Biochemist: The target is a bacterial DUF951 domain-containing protein: MPALPEISEGDVYRMRRQHPCGGWEWSVFRTGADIGMECLTCKRRVMVDRRRFESRARTLVRTADV

The starting antibody Fv, numbered sequentially along each chain, is: VH: EVKLEESGGGLVQPGGSMKLSCVASGIKLERFTFSWVRQSPEKGLEWVAEIQIKLFDSATHYAASVKGRFTISRDDSKSSVYLQMNNLRPEDTGIYYCTTYDWDAPSGWYWGQGTSLTVSS VL: DIVLTQSPASLAVSLGQRATISCRASESYNSENSTFINWFQQRPGQPPKLLIYATSYLASGVPARFSGSGSGTDFSLNIHPMEEDDTAMYFCQQARGRLYTFGGGTKLEIK

The predicted pose of the binder on its target:
Amino acid sequence: MPALPEISEGDVYRMRRQHPCGGWEWSVFRTGADIGMECLTCKRRVMVDRRRFESRARTLVRTADV
Amino acid sequence: EVKLEESGGGLVQPGGSMKLSCVASGIKLERFTFSWVRQSPEKGLEWVAEIQIKLFDSATHYAASVKGRFTISRDDSKSSVYLQMNNLRPEDTGIYYCTTYDWDAPSGWYWGQGTSLTVSS
Amino acid sequence: DIVLTQSPASLAVSLGQRATISCRASESYNSENSTFINWFQQRPGQPPKLLIYATSYLASGVPARFSGSGSGTDFSLNIHPMEEDDTAMYFCQQARGRLYTFGGGTKLEIK
Repeated sequence: MPALPEISEGDVYRMRRQHPCGGWEWSVFRTGADIGMECLTCKRRVMVDRRRFESRARTLVRTADV
Repeated sequence: EVKLEESGGGLVQPGGSMKLSCVASGIKLERFTFSWVRQSPEKGLEWVAEIQIKLFDSATHYAASVKGRFTISRDDSKSSVYLQMNNLRPEDTGIYYCTTYDWDAPSGWYWGQGTSLTVSS
Repeated sequence: DIVLTQSPASLAVSLGQRATISCRASESYNSENSTFINWFQQRPGQPPKLLIYATSYLASGVPARFSGSGSGTDFSLNIHPMEEDDTAMYFCQQARGRLYTFGGGTKLEIK
């Protein structure tokens, strides 16, 4: 089973659970031991530890430019 | 176990002030946007204010009914969120909850048990 | 701001029967961003707890006798069969806006 690709700032992920605002897609604004994400629908931001992010991310929707 | 505990409610006269506190344990408060929600028999649940994480300058937003009178704030080092309430009105009477959304929470949300505020002469 | 109007304000239902609670939104989103209604249950003396999200999905641990449906501006929560533990306040919620808004609530009790 392939691992998620390396997580980069600017990446957009669709998450396994819908945000209460109705959104599904989140932009990564910070990487490291904690992943910072912004909901693209309501603009609320959270920081989650990398393991939680990896368990909650469903699909990498698009990558940041290399 | 995640726990949110509100305090600071009580009885106050109209025009008075009160400060509510919410202490979080079992989560890293700095990772979450927090909100205050109040509840009264007449209005039900009403979202009052929110405060974003420090990386966005702890940006705040308020319901129109409280804007200019209430101030939400956070102190991540004390795992706490606050609500300063000034120029209180009888309509502000209710139970005040602090709450945050978490994808790992069974109900999608953490809520405290609430603290009661009564604004009456 | 989206206003949510719940009906009825109070409902009494016999054990084993169906309870239906309505929520109407003052506006709908276009098809790309369909309005989503969440439902909360609040038992006496407890804070609210998420029951249904995204109109029809059960939150973790919620029994299948709860169901949600709707589209556009009209949404409903159904409970069948009604059980004693379902005595509670029920609130619909939308969370698209900057602050979340709730419906006025429906008190559900055993007839």

Structural biologist: All structures and binding effects here are computed predictions, with no experimental measurements behind them.

Biochemist: What does E to A at heavy position 50 do?

Structural biologist: It ranks worse, so the starting design remains the incumbent. Heavy E50, in CDR-H2, forms a salt bridge with R44 on a target strand. Alanine cannot pair with that charge, and the variant has no reliable placement on the target, suggesting that the bridge helps position the antibody.

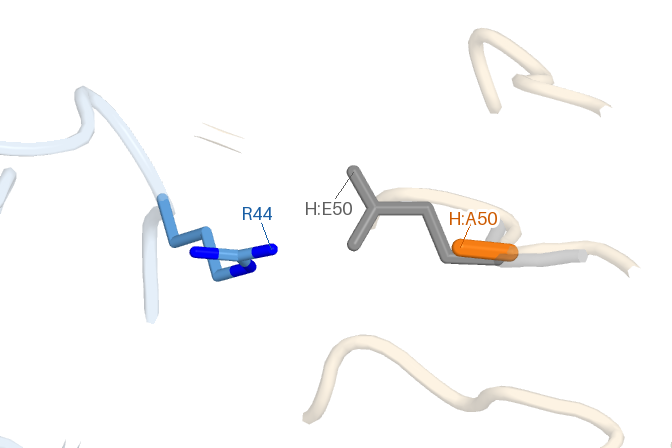
Heavy E50A is overlaid on the earlier pose near target R44, with the old side chain gray, the new one orange and the target blue. In every panel, a dashed line is a polar contact in that particular model; a bond that most other predictions lack is treated as absent in the text.

Biochemist: How about T to L at light position 35 with A to M at light position 95?

Structural biologist: Predicted affinity is higher, and this becomes the incumbent. In CDR-L3, A95 touches only target C21, whereas the longer, flexible methionine lies against P20, C21 and R44 and makes a backbone hydrogen bond to R44. Light Y57 also gains contact with target Q18. Position 35, in CDR-L1, has no persistent contact either way. Methionine is the more obvious explanation, but the edits are not separated.

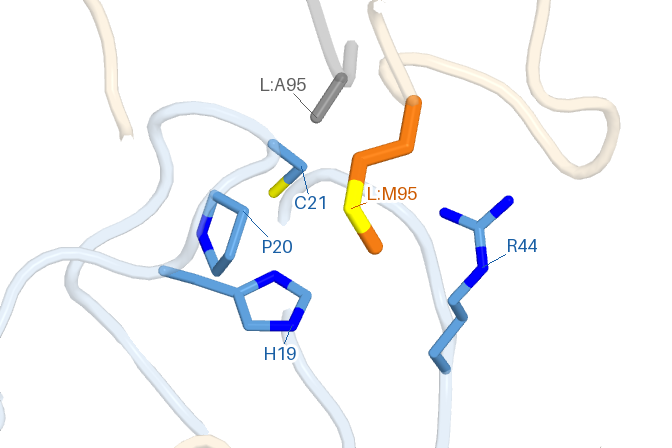
Light A95M is shown with target H19, P20, C21 and R44.

Biochemist: And F to I at light position 36?

Structural biologist: That comes out behind in the prediction. This CDR-L1 phenylalanine rests on target loop residues Q18 and G22, and with isoleucine the binding pose becomes uncertain. A flat ring probably covers that loop better than a short, branched side chain.

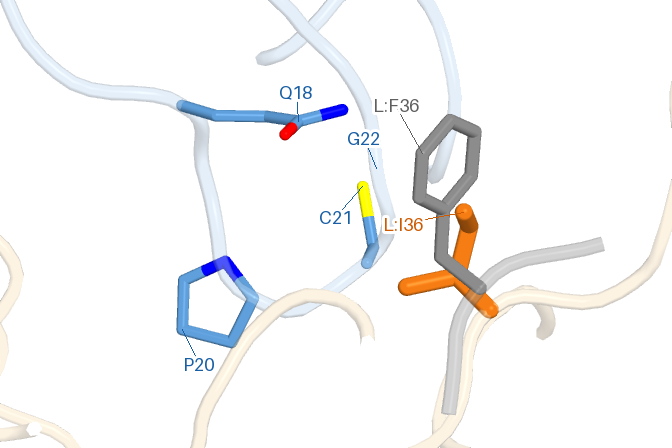
Light F36I is shown with target Q18, P20, C21 and G22.

Biochemist: Take I to T at heavy position 53 with L to S at heavy position 55.

Structural biologist: The pair ranks worse. In CDR-H2, I53 sits against target F29, R45, V46 and M47, and L55 against F29 and R30. Threonine only grazes M47, and serine only brushes R30 and M47. The heavy E50 salt bridge and heavy W103's backbone hydrogen bond to target R17 also disappear. Small polar residues seem poorly suited to this largely nonpolar contact, though I cannot divide the cost between them.

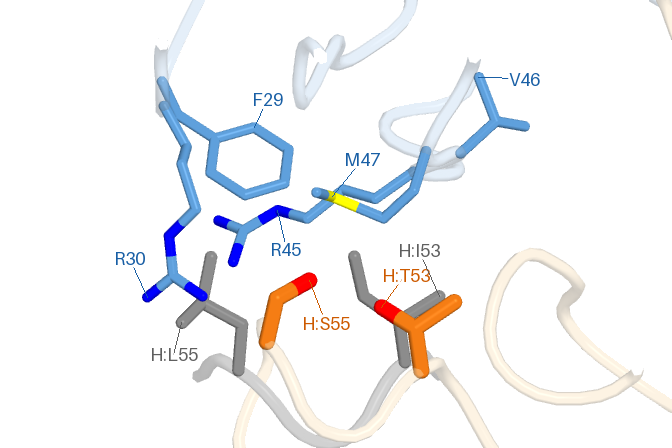
Heavy I53T and L55S are shown with target F29, R30, R45, V46 and M47.

Biochemist: What about Y to L at heavy position 101?

Structural biologist: It comes out ahead in the prediction and takes over as incumbent. Both residues contact target H19 and P20 from CDR-H3. Nearby, heavy D104 gains a salt bridge to target R17 and loses packing against R52, while heavy W103 loses its hydrogen bond to R17. The smaller leucine may let the loop settle differently, but these mixed changes offer no clear explanation.

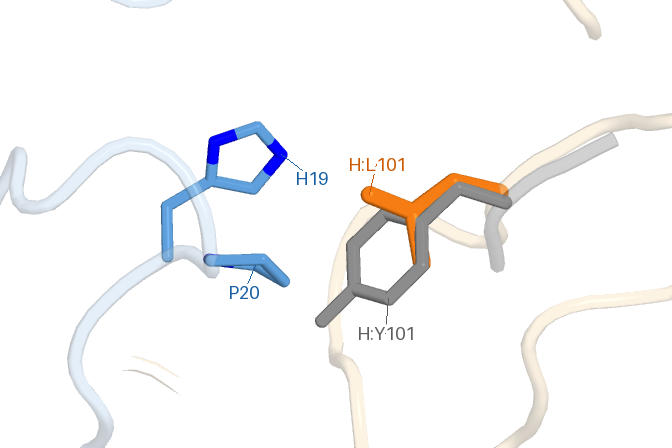
Heavy Y101L is shown with target H19 and P20.

Biochemist: Does S to Y at heavy position 58 matter?

Structural biologist: Yes, predicted affinity is lower. Neither residue holds a contact with the target, yet the heavy E50 salt bridge is lost, along with hydrogen bonds from heavy T33 and Q52 to the target backbone at R45 and K43. The bulky ring may disturb CDR-H2 and its neighbors.

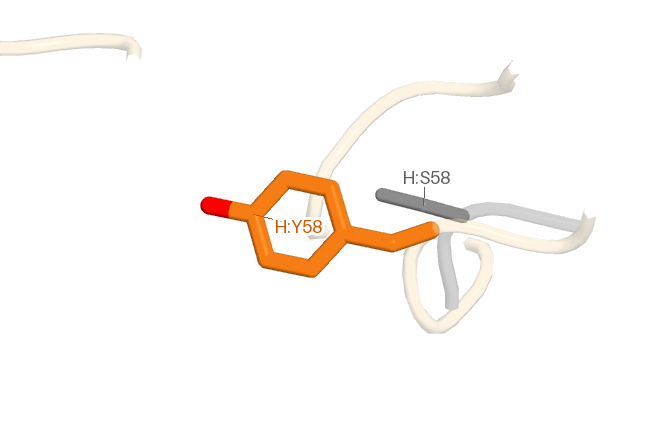
Heavy S58Y is shown with the old binder overlaid on the new pose and no target residue near enough to draw.

Biochemist: What happens with R to E at light position 98?

Structural biologist: The ranking is about the same, so the incumbent stays. This CDR-L3 residue hydrogen-bonds to target R44 through its backbone, which glutamate does equally well, and heavy Q52 picks up contact with target R45. A backbone interaction would explain why reversing the charge matters so little.

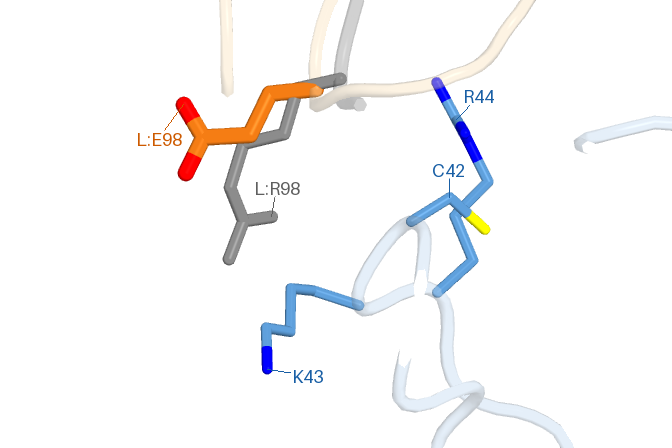
Light R98E is shown with target C42, K43 and R44.

Biochemist: Consider F to L at heavy position 56 with N to H at light position 38.

Structural biologist: That variant ranks far worse. In the incumbent, heavy F56 in CDR-H2 lies against target F29 and R30, while light N38 in CDR-L1 touches target P20 and hydrogen-bonds to its backbone. The variant yields no dependable pose, so I cannot describe its contacts or assign the loss from this pair alone.

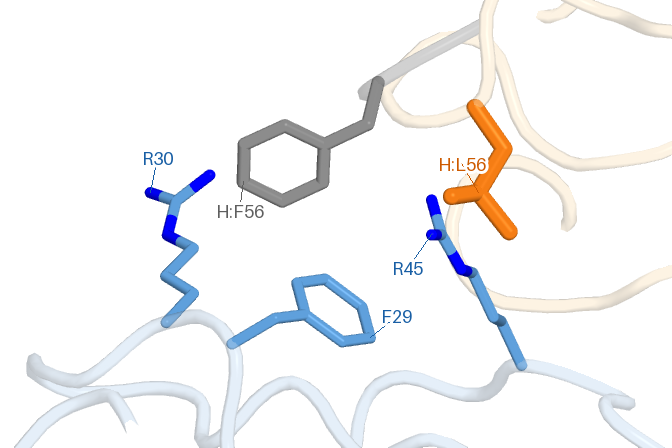
Heavy F56L is overlaid on the earlier pose near target F29, R30 and R45.

Biochemist: And I to T at heavy position 53 by itself?

Structural biologist: Predicted affinity is again lower. Threonine keeps none of isoleucine's contacts with target F29, R45, V46 and M47. The heavy E50 salt bridge and heavy Q52's hydrogen bond to target K43 go too. Both side chains are branched, so isoleucine's extra nonpolar bulk is probably what counts.

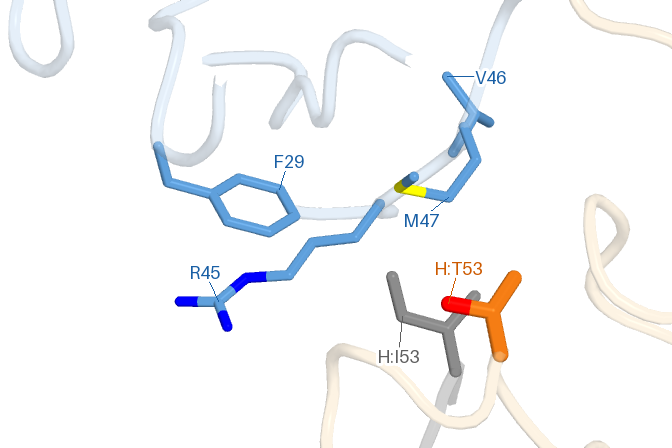
Heavy I53T is shown with target F29, R45, V46 and M47.

Biochemist: How do F to Y at heavy position 56 and W to Y at heavy position 109 fare together?

Structural biologist: They fall behind in the prediction. Y56 keeps target F29 and trades R30 for packing and a hydrogen bond with R45, which heavy Q52 now touches too. In CDR-H3, however, Y109 loses the tryptophan's contact with target P20. Aromatic rings pack well against proline, so that loss may outweigh the new bond, though neither edit is isolated.

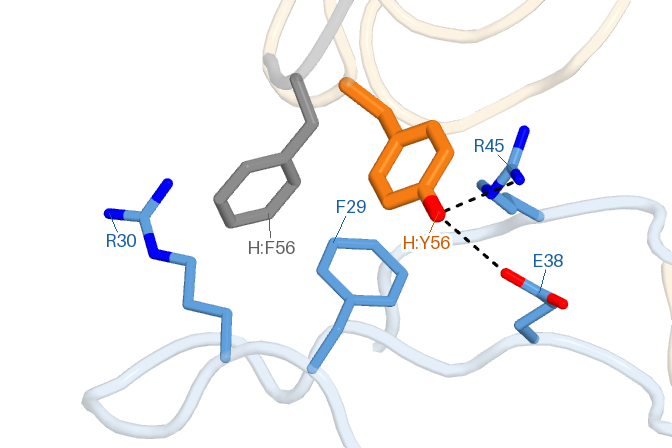
Heavy F56Y is shown with target F29, R30, E38 and R45.

Biochemist: What of W to Q at heavy position 103?

Structural biologist: The prediction is essentially unchanged, and the incumbent stands. The CDR-H3 tryptophan contacts target M15, W26, V46, V48 and R56, while glutamine reaches M15, W26 and M37. Heavy D102 switches its salt bridge from target R52 to R56, heavy D104 loses its bridge to R56, and heavy R31 approaches the like-charged R52. The contacts do not explain why losing so large a ring is tolerated.

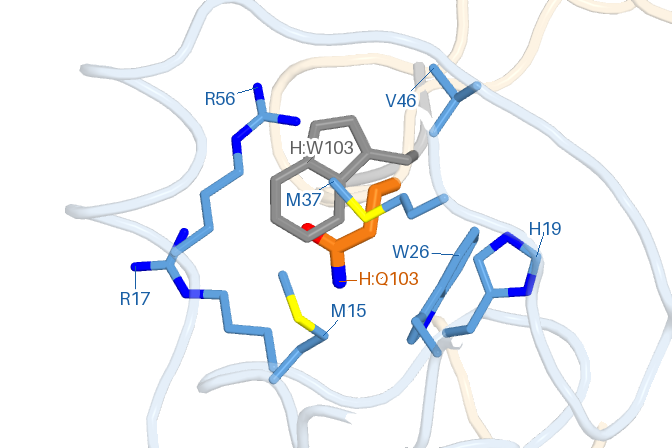
Heavy W103Q is shown with target M15, R17, H19, W26, M37, V46 and R56.

Biochemist: And R to D at heavy position 31?

Structural biologist: It ranks worse. Both residues touch target M47 from CDR-H1 and share a backbone hydrogen bond with it. But arginine forms a salt bridge with target D34, whereas aspartate puts a negative charge beside it. Replacing attraction with repulsion is the likely cost.

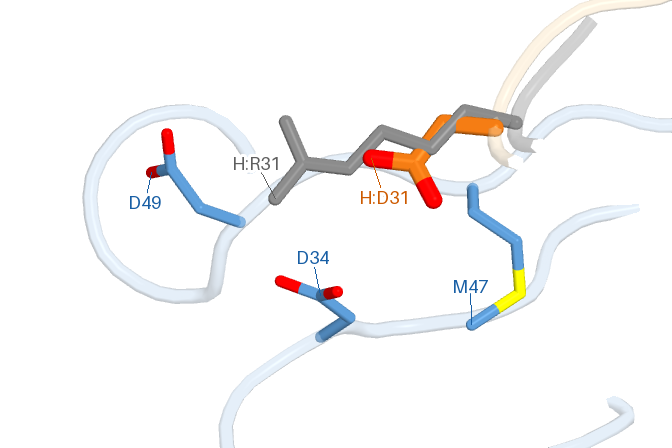
Heavy R31D is shown with target D34, M47 and D49.

Biochemist: What does F to L at heavy position 56 do alone?

Structural biologist: Predicted affinity is higher, making this the incumbent. Leucine keeps target F29 and gives up R30, while heavy Q52 gains contact with target R45. That Q52 contact also appears in variants that do not improve, so the cause is unclear. The result does implicate light N38H in the earlier pair's large drop, perhaps because histidine fits poorly against target P20.

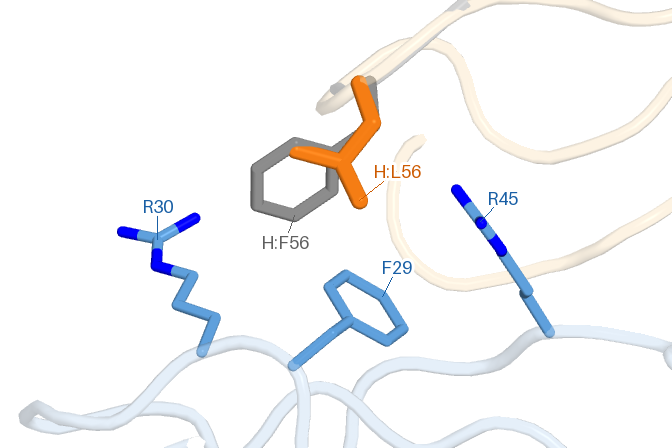
Heavy F56L is shown with target F29, R30 and R45.

Biochemist: How about E to M at heavy position 50?

Structural biologist: It comes out far behind in the prediction. Methionine cannot form the salt bridge to target R44, and no convincing pose emerges. Since both a short and a long uncharged residue fare poorly, the negative charge appears to be what matters.

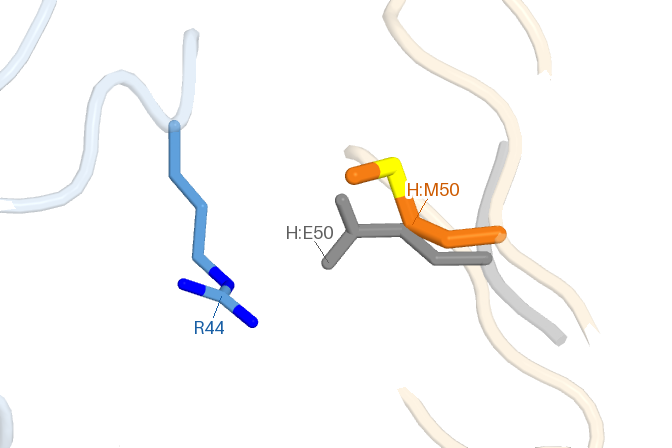
Heavy E50M is shown with target R44.

Biochemist: And L back to Y at heavy position 101?

Structural biologist: The reversal ranks worse. Leucine touches target H19 and P20, while tyrosine now reaches only H19, although heavy D104 regains packing against target R52. Both directions favor leucine, possibly because it fits this loop more comfortably.

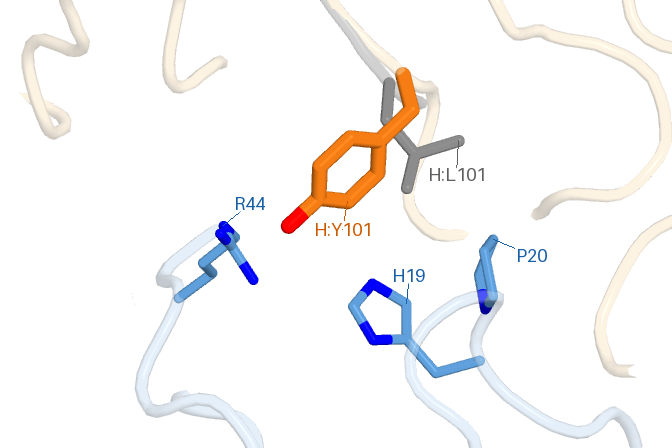
Heavy L101Y is shown with target H19, P20 and R44.

Biochemist: Take D to S at heavy position 104 with R to Y at light position 96.

Structural biologist: Predicted affinity is lower. In CDR-H3, serine replaces the salt bridge to target R56 with hydrogen bonds to R52 and R56. Heavy W103 gains bonds to target R17 and Q18 but leaves M15, and heavy I53 leaves V46. In CDR-L3, tyrosine touches target T41 just as arginine does. Losing a negative charge beside these helical arginines may hurt, but either edit could be responsible.

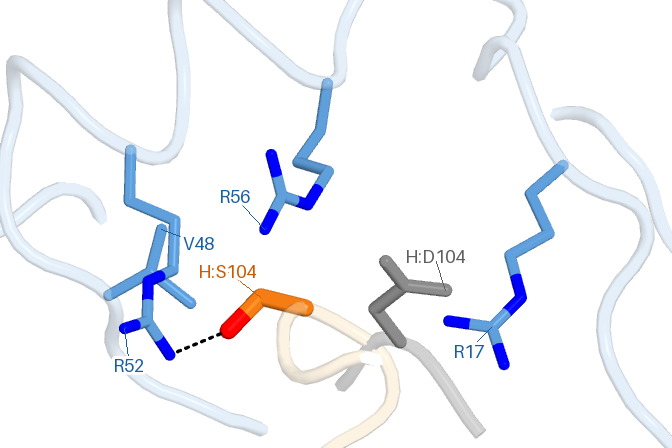
Heavy D104S is shown with target R17, V48, R52 and R56.

Biochemist: What about E to S at heavy position 30 with R to Y at light position 96?

Structural biologist: This also ranks worse. Heavy E30, in CDR-H1, only skims target M47, and serine loses that touch. Light Y96 retains target T41. Such small changes explain little. Tyrosine is common to both pairs, which casts suspicion on it without isolating its effect.

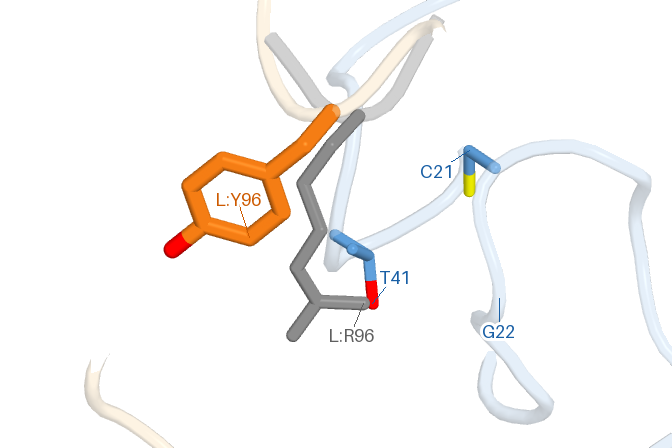
Light R96Y is shown with target C21, G22 and T41.

Biochemist: Which design is best overall?

Structural biologist: The incumbent carrying light T35L and A95M with heavy Y101L and F56L. It ranks far better than the start, with moderate confidence in its predicted interface. Its sequence is: VH: EVKLEESGGGLVQPGGSMKLSCVASGIKLERFTFSWVRQSPEKGLEWVAEIQIKLLDSATHYAASVKGRFTISRDDSKSSVYLQMNNLRPEDTGIYYCTTLDWDAPSGWYWGQGTSLTVSS VL: DIVLTQSPASLAVSLGQRATISCRASESYNSENSLFINWFQQRPGQPPKLLIYATSYLASGVPARFSGSGSGTDFSLNIHPMEEDDTAMYFCQQMRGRLYTFGGGTKLEIK

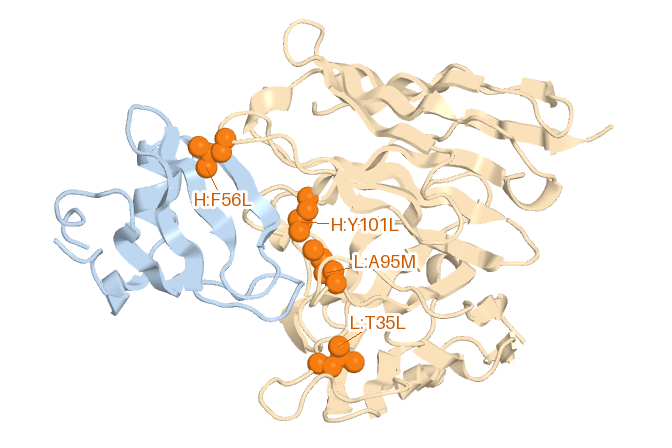
The final complex has the target in pale blue, the binder in pale orange and the changed side chains as orange spheres.

Biochemist: So what does this target want from a binder?

Structural biologist: The predictions favor complementary charges: glutamate at heavy 50 for target R44, arginine at heavy 31 for D34 and, less certainly, aspartate at heavy 104 for R56. Near target F29, they favor nonpolar residues, with isoleucine at heavy 53 and leucine at 56 and probably 55. Around target Q18 to G22, they favor leucine at heavy 101, phenylalanine at light 36, and probably asparagine at light 38, methionine at light 95 and tryptophan at heavy 109. Light 98 tolerates glutamate, and heavy 103 glutamine. They argue against uncharged residues at heavy 50, an acid at heavy 31, a small polar residue at heavy 53 and a bulky ring at heavy 58.